User: What is the target, and where does the binder sit?

Target: MKAVKVAILGAGGFAREVWWALRDARAHQSALRFESVMFVDREARPEPLKGLPVRTIEDVPADVMLVCGIGGMTDVKERIILAALAGGCRFAPAIIADGVRVGPDVHLGDGTILCAGVIVTTDISIGTHVAINLDCTIGHDAVIGDFVTASPGCHISGCVSLGRGAFLGTGATVLEHICVGDYAVLGAGAVATKDIANFALALGVPATVKRMRNAAEQLHPLSNC

Starting binder: MSKLARLRAQRKKYLGIILDLLEDQSDSEEANKLLKKAMKEVKKYNKKVKKQEKIEAKEEKKQ

In silico complex, binder last:
């Protein structure tokens, strides 16, 4: 059985969580497995990270696919992924961590990561480069756009739509039939009871829009953890 | 180094520049101009790589 060789973009905290998720991970509706072979950072490191070399993008071999290990709420992550694609890199098929449950009639796009404890029910479409972190649940008929990030402990109810690049903070809940717009942010612990506009920052229980995100916030600095 | 390897190296060189610029998160006019130029170069070399891959695949079939 052949394993997909994977290089993890980033060398911070989320990159190490992705490294851990790749242990005993499976591909979606496929016998393919994964082998982590390196981390990718701005500069190579002499010391290994988790027993793997840390290299620059120039040193990634042609037969190695990428996965994004850059954490946080950021359209910088999306820009990095799009640049890598334009530069001829390929991203791994969706990575399903050990113990994740995926029901029938589910689509998972390339570059997507389902971390441990995730439950994906039925009739769900999840796009490319989506990060669904620890212990999230996704209800029936949900549609999750490309580049969405769901932080640990999010609960996405049935018939929910999450727009491209939407970000759900730790423990956020989205009630049934709600649409969260493109690049919207639902704050940690918030409960969305009404649709959230594109680019909105919504906080609280029930969530209310506190302001619209501006260009500087859309370029939120990458975490070095 | 083969022609294909040289083209791929150039593409990755400009990709490295793009990733550095994005990581810095500078919003200066100078950084944005450099980013735009580097993206254009990646597109250019991506076309050259695809063309060369096609040529070498065709030559391999002749053998």
């Amino acid at each position: 059985m052949k394993a997909v060789k994977v290089a993890i973009l980033g060398a911070g905290g989320f990159a190490r969580e992705v490294w851990w998720a790749l242990r005993d991970a499976r591909a979606h509706q496929s016998a393919l497995r994964f082998e982590s072979v390196m981390f990718v950072d701005r500069e190579a490191r002499p010391e290994p990270l988790k027993g793997l070399p840390v290299r620059t993008i120039e040193d990634v071999p042609a037969d190695v696919m990428l996965v994004c290990g850059i954490g946080g709420m950021t359209d910088v992550k999306e820009r990095i992924i799009l640049a890598a694609l334009a530069g001829g890199c390929r991203f791994a098929p969706a990575i399903i961590a050990d113990g994740v449950r995926v029901g029938p009639d589910v689509h998972l796009g390339d570059g997507t990561i389902l971390c441990a404890g995730v439950i994906v029910t039925t009739d769900i479409s999840i796009g490319t480069h989506v990060a669904i972190n620890l212990d999230c649940t996704i209800g029936h008929d949900a549609v999750i756009g490309d580049f969405v990030t769901a932080s640990p402990g999010c609960h996405i109810s049935g018939c929910v739509s999450l727009g491209r690049g939407a970000f759900l903070g730790t423990g956020a809940t989205v009630l049934e039939h709600i649409c969260v717009g493109d690049y919207a942010v639902l704050g940690a612990g918030a409960v969305a009871t009404k649709d959230i506009a594109n680019f909105a920052l919504a906080l609280g229980v029930p969530a209310t829009v506190k302001r619209m995100r501006n260009a500087a916030e859309q370029l939120h600095p990458l975490s070095n953890c | 180094m083969s022609k294909l390897a040289r083209l791929r190296a150039q593409r990755k060189k400009y990709l490295g520049i793009i990733l550095d610029l994005l990581e810095d998160q500078s919003d200066s006019e100078e950084a944005n101009k450099l980013l735009k130029k580097a993206m254009k170069e990646v597109k250019k070399y991506n076309k050259k790589v695809k063309k060369q891959e096609k040529i070498e695949a065709k030559e391999e079939k002749k053998q």

Expert: The target is a PglD N-terminal domain-containing protein from Gemmatimonadaceae. Its site is a hydrophobic patch formed by I57, I80, A83 and A84, bordered by charged R42, E58 and R79. The 63-residue minibinder covers it mainly with its first helix. All structures and binding changes here come from computation, with nothing measured in the lab.

User: The best design so far is our template. If we make K12R and Q25N, do we lose predicted affinity?

Expert: No, we gain it, and this becomes the template. R12 keeps lysine's hydrogen bond to the target's V60 backbone and adds one to the I57 backbone, while N25, like Q25, only grazes the target. Arginine's extra hydrogen-bond donors may explain the gain, though neither mutation is isolated.

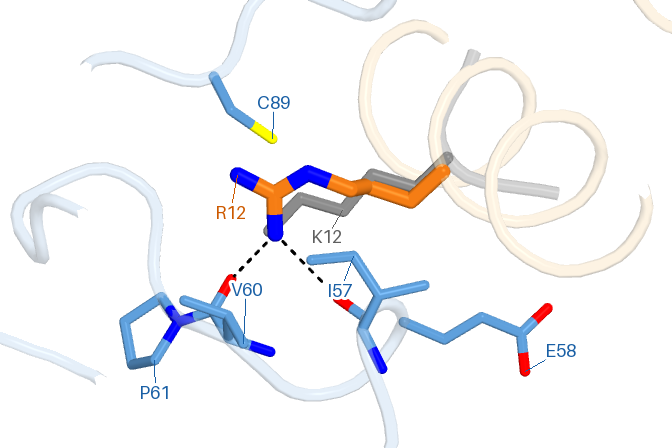
K12R beside target I57, E58 and V60, with the old side chain gray, the new one orange and target residues blue. Each close-up shows one of several predicted models, with close polar atoms joined by dashes; the discussion ignores those that don't recur across predictions.

User: Is G16H predicted to improve on the template?

Expert: Yes, greatly, and it is carried forward. Glycine hardly reached target I57. Histidine lies against T56, I57 and E58, and hydrogen-bonds to E58 and the R42 backbone. Its ring seems to fill an empty space while satisfying the polar groups around it.

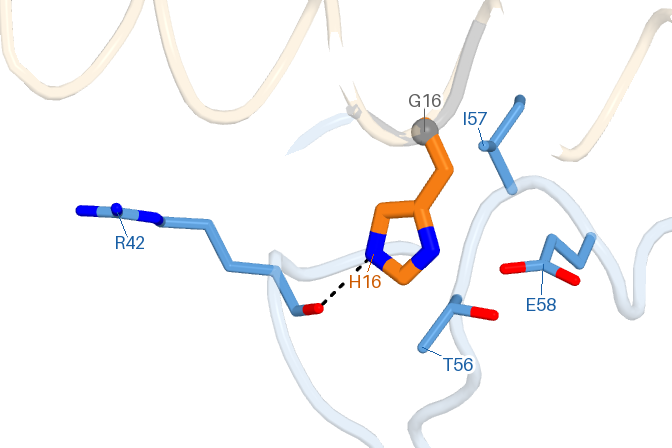
G16H with target R42, T56, I57 and E58.

User: Do E23Q and N25H reduce the binder's hold?

Expert: No, the predicted hold is about the same, so the template stays. Q23 rests against target R42 and I80 as glutamate did. In the template model, the binder's loop residue N25 hydrogen-bonds to target H220, whereas H25 finds no lasting partner. Neither that bond nor the charge at 23 appears essential.

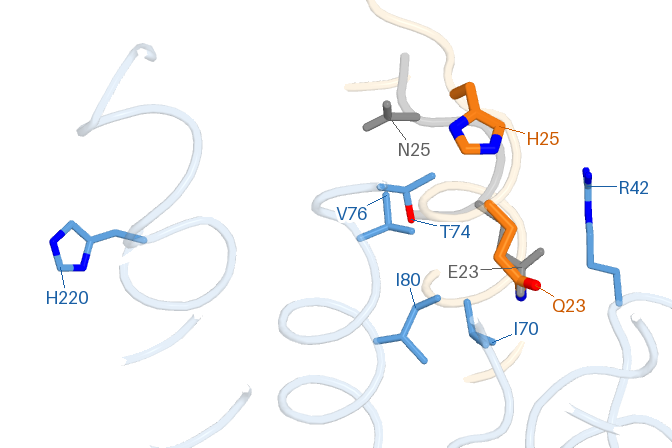
E23Q and N25H with target R42, I80 and H220.

User: Are R12I and H16I expected to increase affinity?

Expert: No, a large decrease is expected, and the binder cannot be placed reliably. Isoleucine's side chain can make none of the hydrogen bonds that R12 and H16 offer the target's R42, I57, E58 and V60. That probably matters, but the blame cannot be divided.

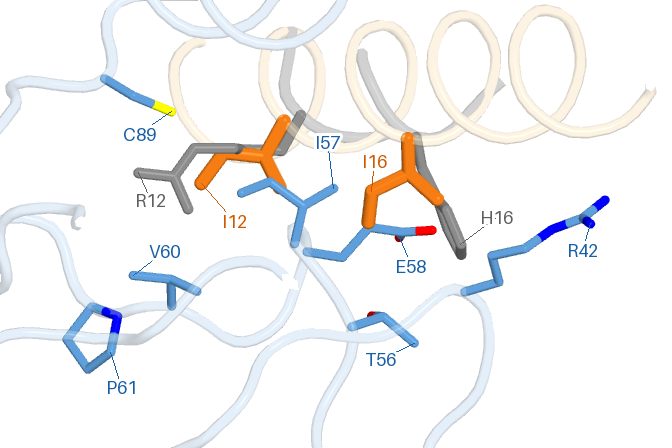
R12I and H16I laid onto the earlier pose, with target R42, I57, E58 and V60.

User: Would R12W bind more weakly than the template, or more strongly?

Expert: Much more weakly, the prediction says, with no dependable binding arrangement. Tryptophan is large but lacks arginine's charge and flexible reach, so it probably cannot replace the bonds to the target's I57 and V60 backbone.

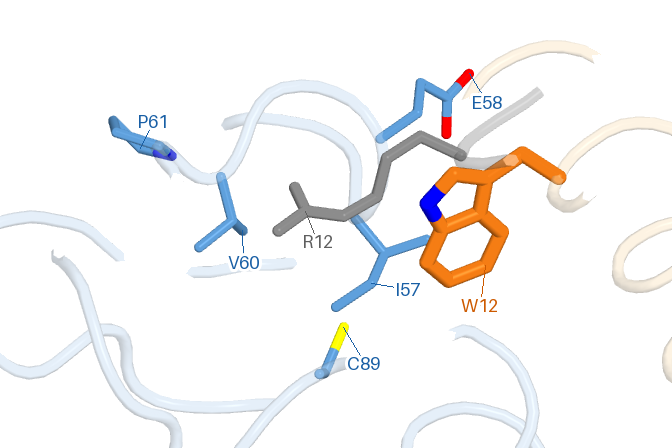
R12W with target I57, E58 and V60.

User: Evaluate the effect of E23I on affinity.

Expert: No discernible effect is predicted, and the template stays. Glutamate touched target R42 and I80; isoleucine touches only R42, which the binder's D24 now also leans on. Position 23 again seems not to need a charge.

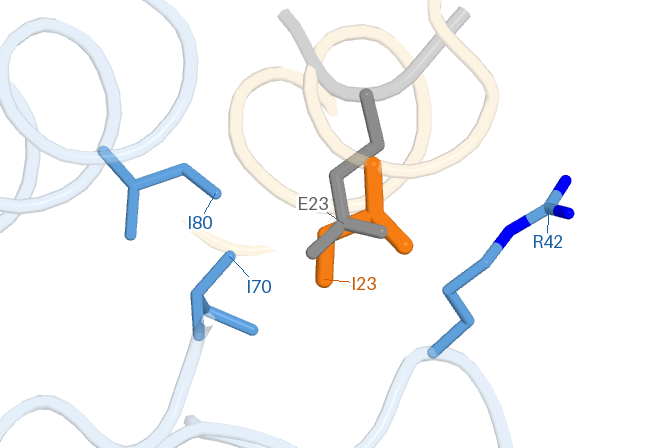
E23I with target R42 and I80.

User: If we make R11Q and D20E, do we lose affinity?

Expert: Yes, predicted affinity falls. Q11 preserves arginine's hydrogen bond to the target's G87 backbone. E20, however, loses aspartate's salt bridge to target R42, and the binder's E23 also slips off that arginine. Glutamate's extra length is the likelier cause, although the two mutations come together.

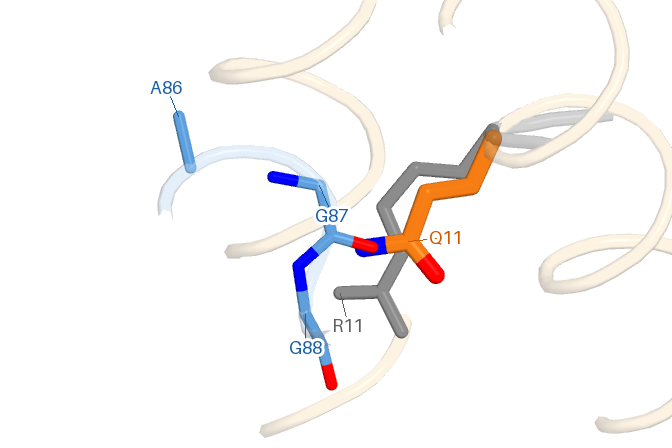
R11Q with target A86, G87 and G88.

User: Are L22I and E23I together predicted to be an improvement?

Expert: Yes, and this becomes the template. I22 meets target R79 and I80 as leucine did, and I23 meets R42 and I80 as glutamate did, so the contacts don't explain the gain. E23I alone was neutral, which points to I22 or to the pairing.

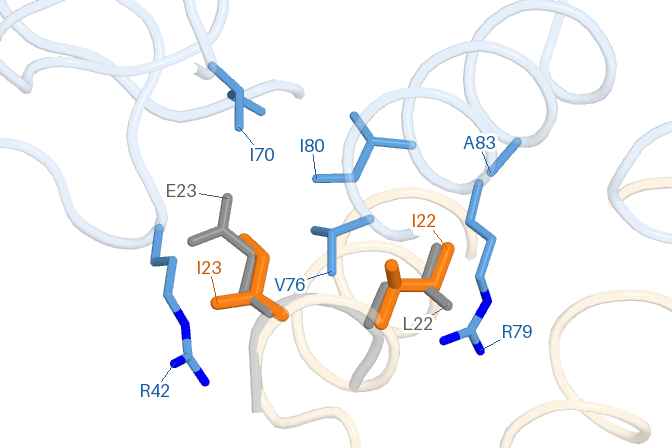
L22I and E23I with target R42, R79 and I80.

User: Do R12Q and L15V loosen the hold?

Expert: Yes, the predicted hold is greatly reduced, and the binder's position becomes uncertain. Glutamine is shorter than R12 and uncharged, so it may miss the target's I57 and V60 backbone. Valine may fall short of target I57, A83 and A84, which L15 covers. Either could be responsible.

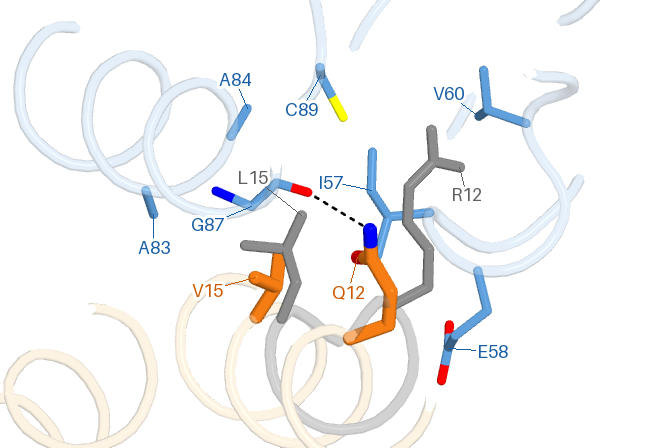
R12Q and L15V with target I57, V60, A83 and A84.

User: Are R12F and N25S expected to raise affinity?

Expert: No, a steep drop is expected, with no trustworthy placement. Phenylalanine cannot donate R12's hydrogen bonds, and serine may be too short for the bond N25 makes to target R79 in this template. Given the earlier R12W result, I suspect position 12.

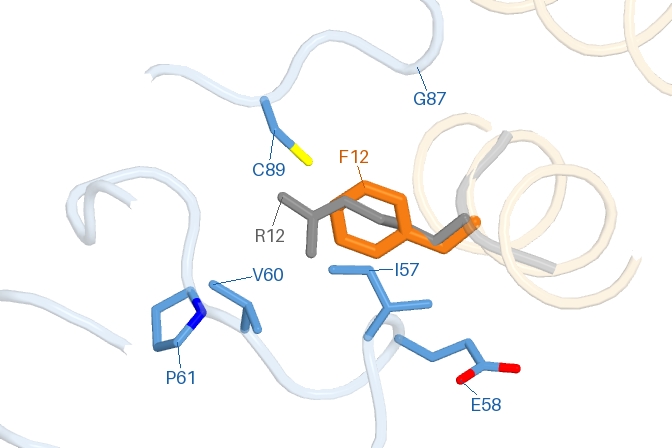
R12F with target I57, E58 and V60.

User: Would L15E with L19A bind more weakly or more strongly?

Expert: Far more weakly, most likely, and the model settles on no clear complex. L15 covers target I57, A83 and A84, and L19 spans I57 and I80. Glutamate would bury a charge in this greasy patch, and alanine would leave a gap.

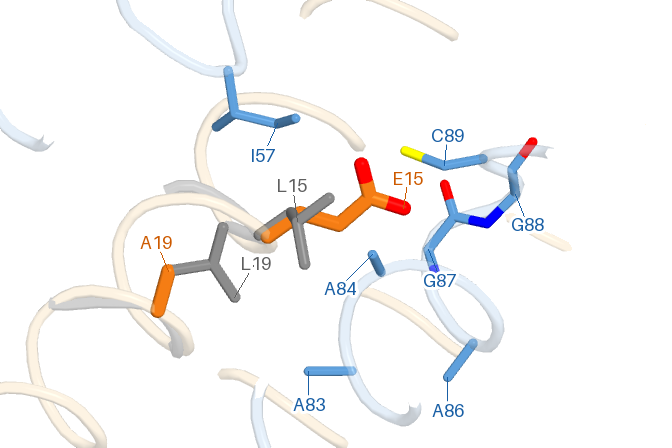
L15E and L19A laid onto the earlier pose, with target I57, A83 and A84.

User: Evaluate the effect of K13E and I22E.

Expert: Predicted affinity decreases sharply, leaving the binder's placement unresolved. K13 only brushes target E58, though glutamate there could repel it. I22 sits against target R79 and I80, and the nearby arginine may not compensate for putting a charge on a nonpolar contact. Their separate effects are unknown.

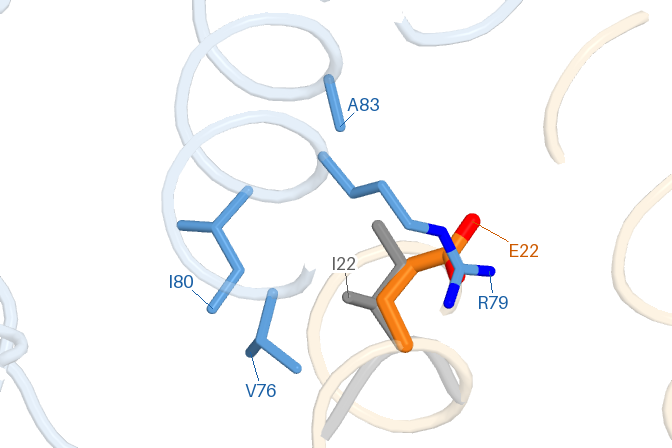
I22E laid onto the earlier pose, with target R79 and I80.

User: If we make L19A alone, do we lose affinity?

Expert: Yes, predicted affinity falls a long way, and no reliable complex emerges. This isolates L19: a methyl group presumably cannot bridge target I57 and I80 as leucine does. It doesn't tell us what L15E would do alone.

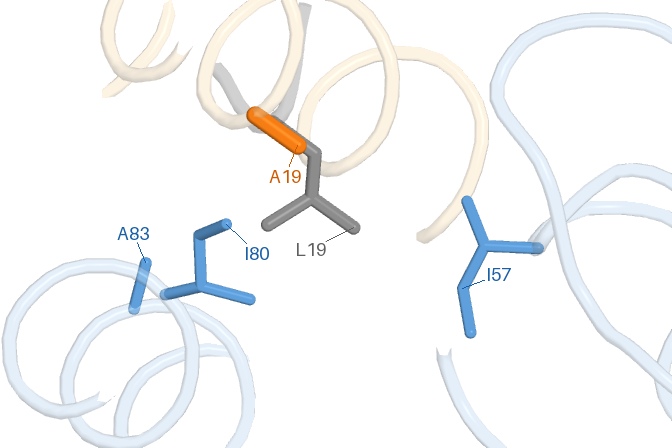
L19A with target I57, I80 and A83.

User: Is H16G with I22L predicted to improve on the template?

Expert: No, it is a large step backward. Both restore starting residues. L22 still meets target R79 and I80, though the binder's I23 loses I80. G16 gives up histidine's packing and its bonds to target E58 and the R42 backbone. Since G16H alone helped so much, its reversal probably dominates.

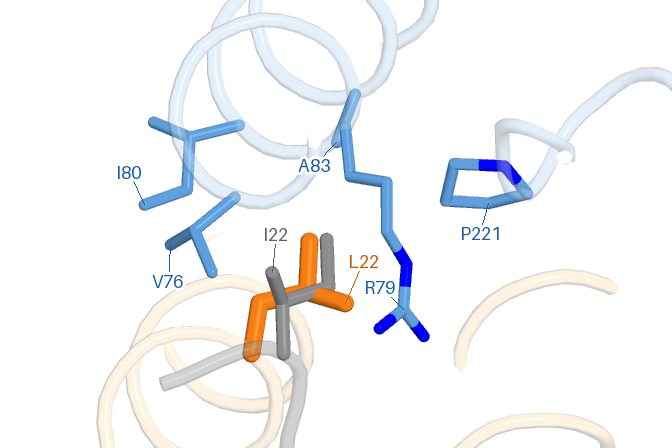
I22L with target V76, R79 and I80.

User: Does D20A reduce the hold?

Expert: Yes, the predicted hold is much reduced. Aspartate forms a salt bridge with target R42, which alanine scarcely reaches. With nothing else mutated, this is good evidence that the charge pair matters.

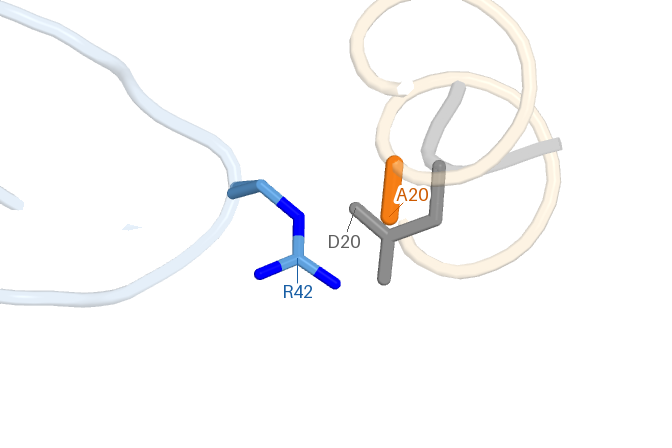
D20A with target R42.

User: Are D20E and I22T expected to increase affinity?

Expert: No, a large decrease is expected. E20 touches target R42 without forming the salt bridge. T22 still meets R79 and I80 but offers less nonpolar surface. The binder's R12 also loses its packing against target I57, and new contacts from the second helix, M39 to target L222 and V42 to target A86, don't make up the loss. Both mutations may contribute.

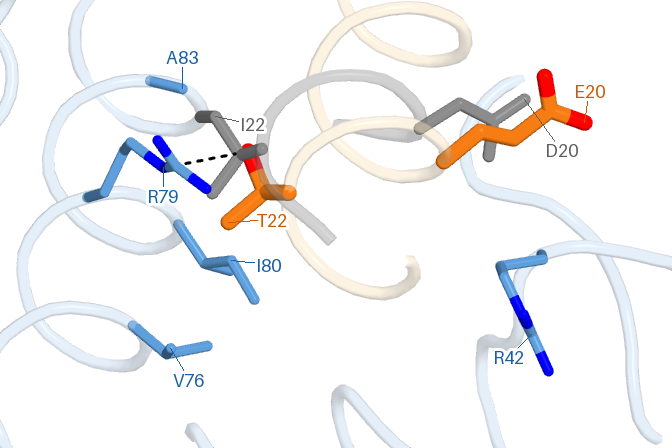
D20E and I22T with target R42, R79 and I80.

User: On the current template, would R12W bind more weakly or more strongly?

Expert: Much more weakly in the prediction, again without a credible placement. The isoleucines at binder positions 22 and 23 apparently cannot make up for removing arginine's bonds to the target's I57 and V60 backbone.

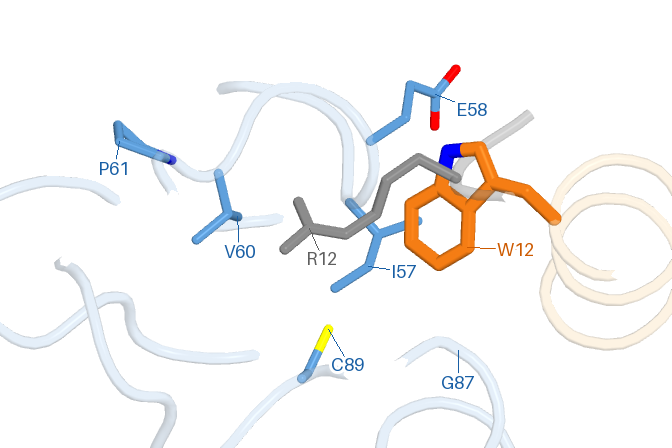
R12W with target I57, E58 and V60.

User: Evaluate the effect of R8W.

Expert: No discernible change in affinity is predicted, so the template stays. R8 hardly reaches target A62, while tryptophan rests on P61 and A62. Extra contact at this edge seems to add little.

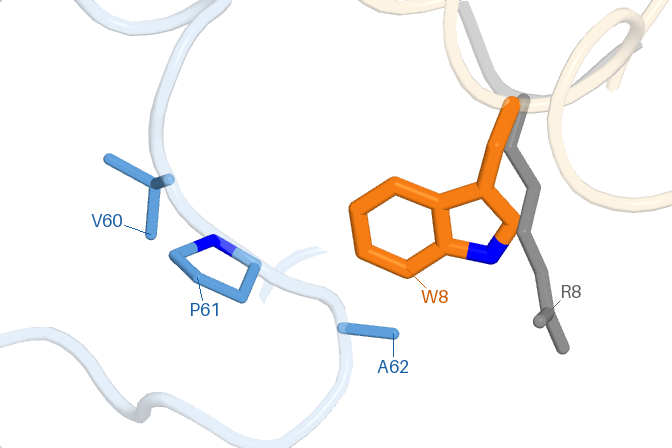
R8W with target V60, P61 and A62.

User: Which design is best overall?

Expert: The one carrying K12R, G16H, L22I, E23I and Q25N. It is predicted to bind far better than the starting binder, and its interface is modelled with confidence.

Final binder: MSKLARLRAQRRKYLHIILDLIIDNSDSEEANKLLKKAMKEVKKYNKKVKKQEKIEAKEEKKQ

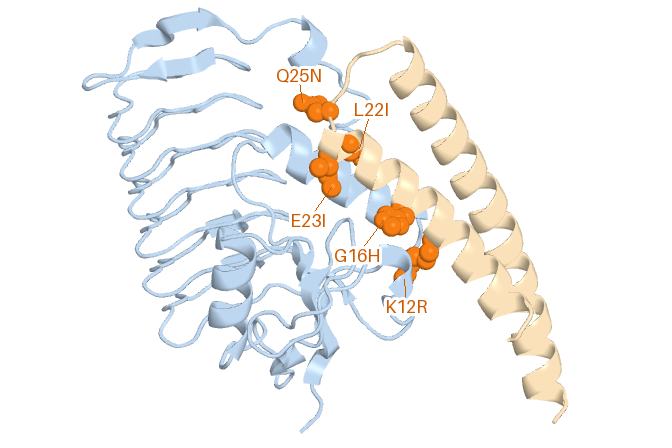
The whole final complex, with the target pale blue, the binder pale orange and side chains that differ from the start as orange spheres.

User: What does this target want from a binder?

Expert: The predictions favor a helix with a hydrophobic center and well-fitted polar anchors. In the center, they favor leucines at binder positions 15 and 19 over target I57, I80, A83 and A84, and isoleucine at 22 against R79 and I80. Of these, only L19 is tested alone.

The favored anchors are arginine at 12 for the target's I57 and V60 backbone, histidine at 16 for E58 and the R42 backbone, and aspartate at 20 for a salt bridge with R42. Binder R11, D24, N25 and N46 add polar contacts whose individual worth is untested, while positions 8 and 23 look tolerant.

The predictions argue against aromatic or aliphatic residues at 12, glycine at 16, and removing or lengthening the acid at 20. They also disfavor making the hydrophobic center smaller or more polar, though much of this evidence comes from paired mutations.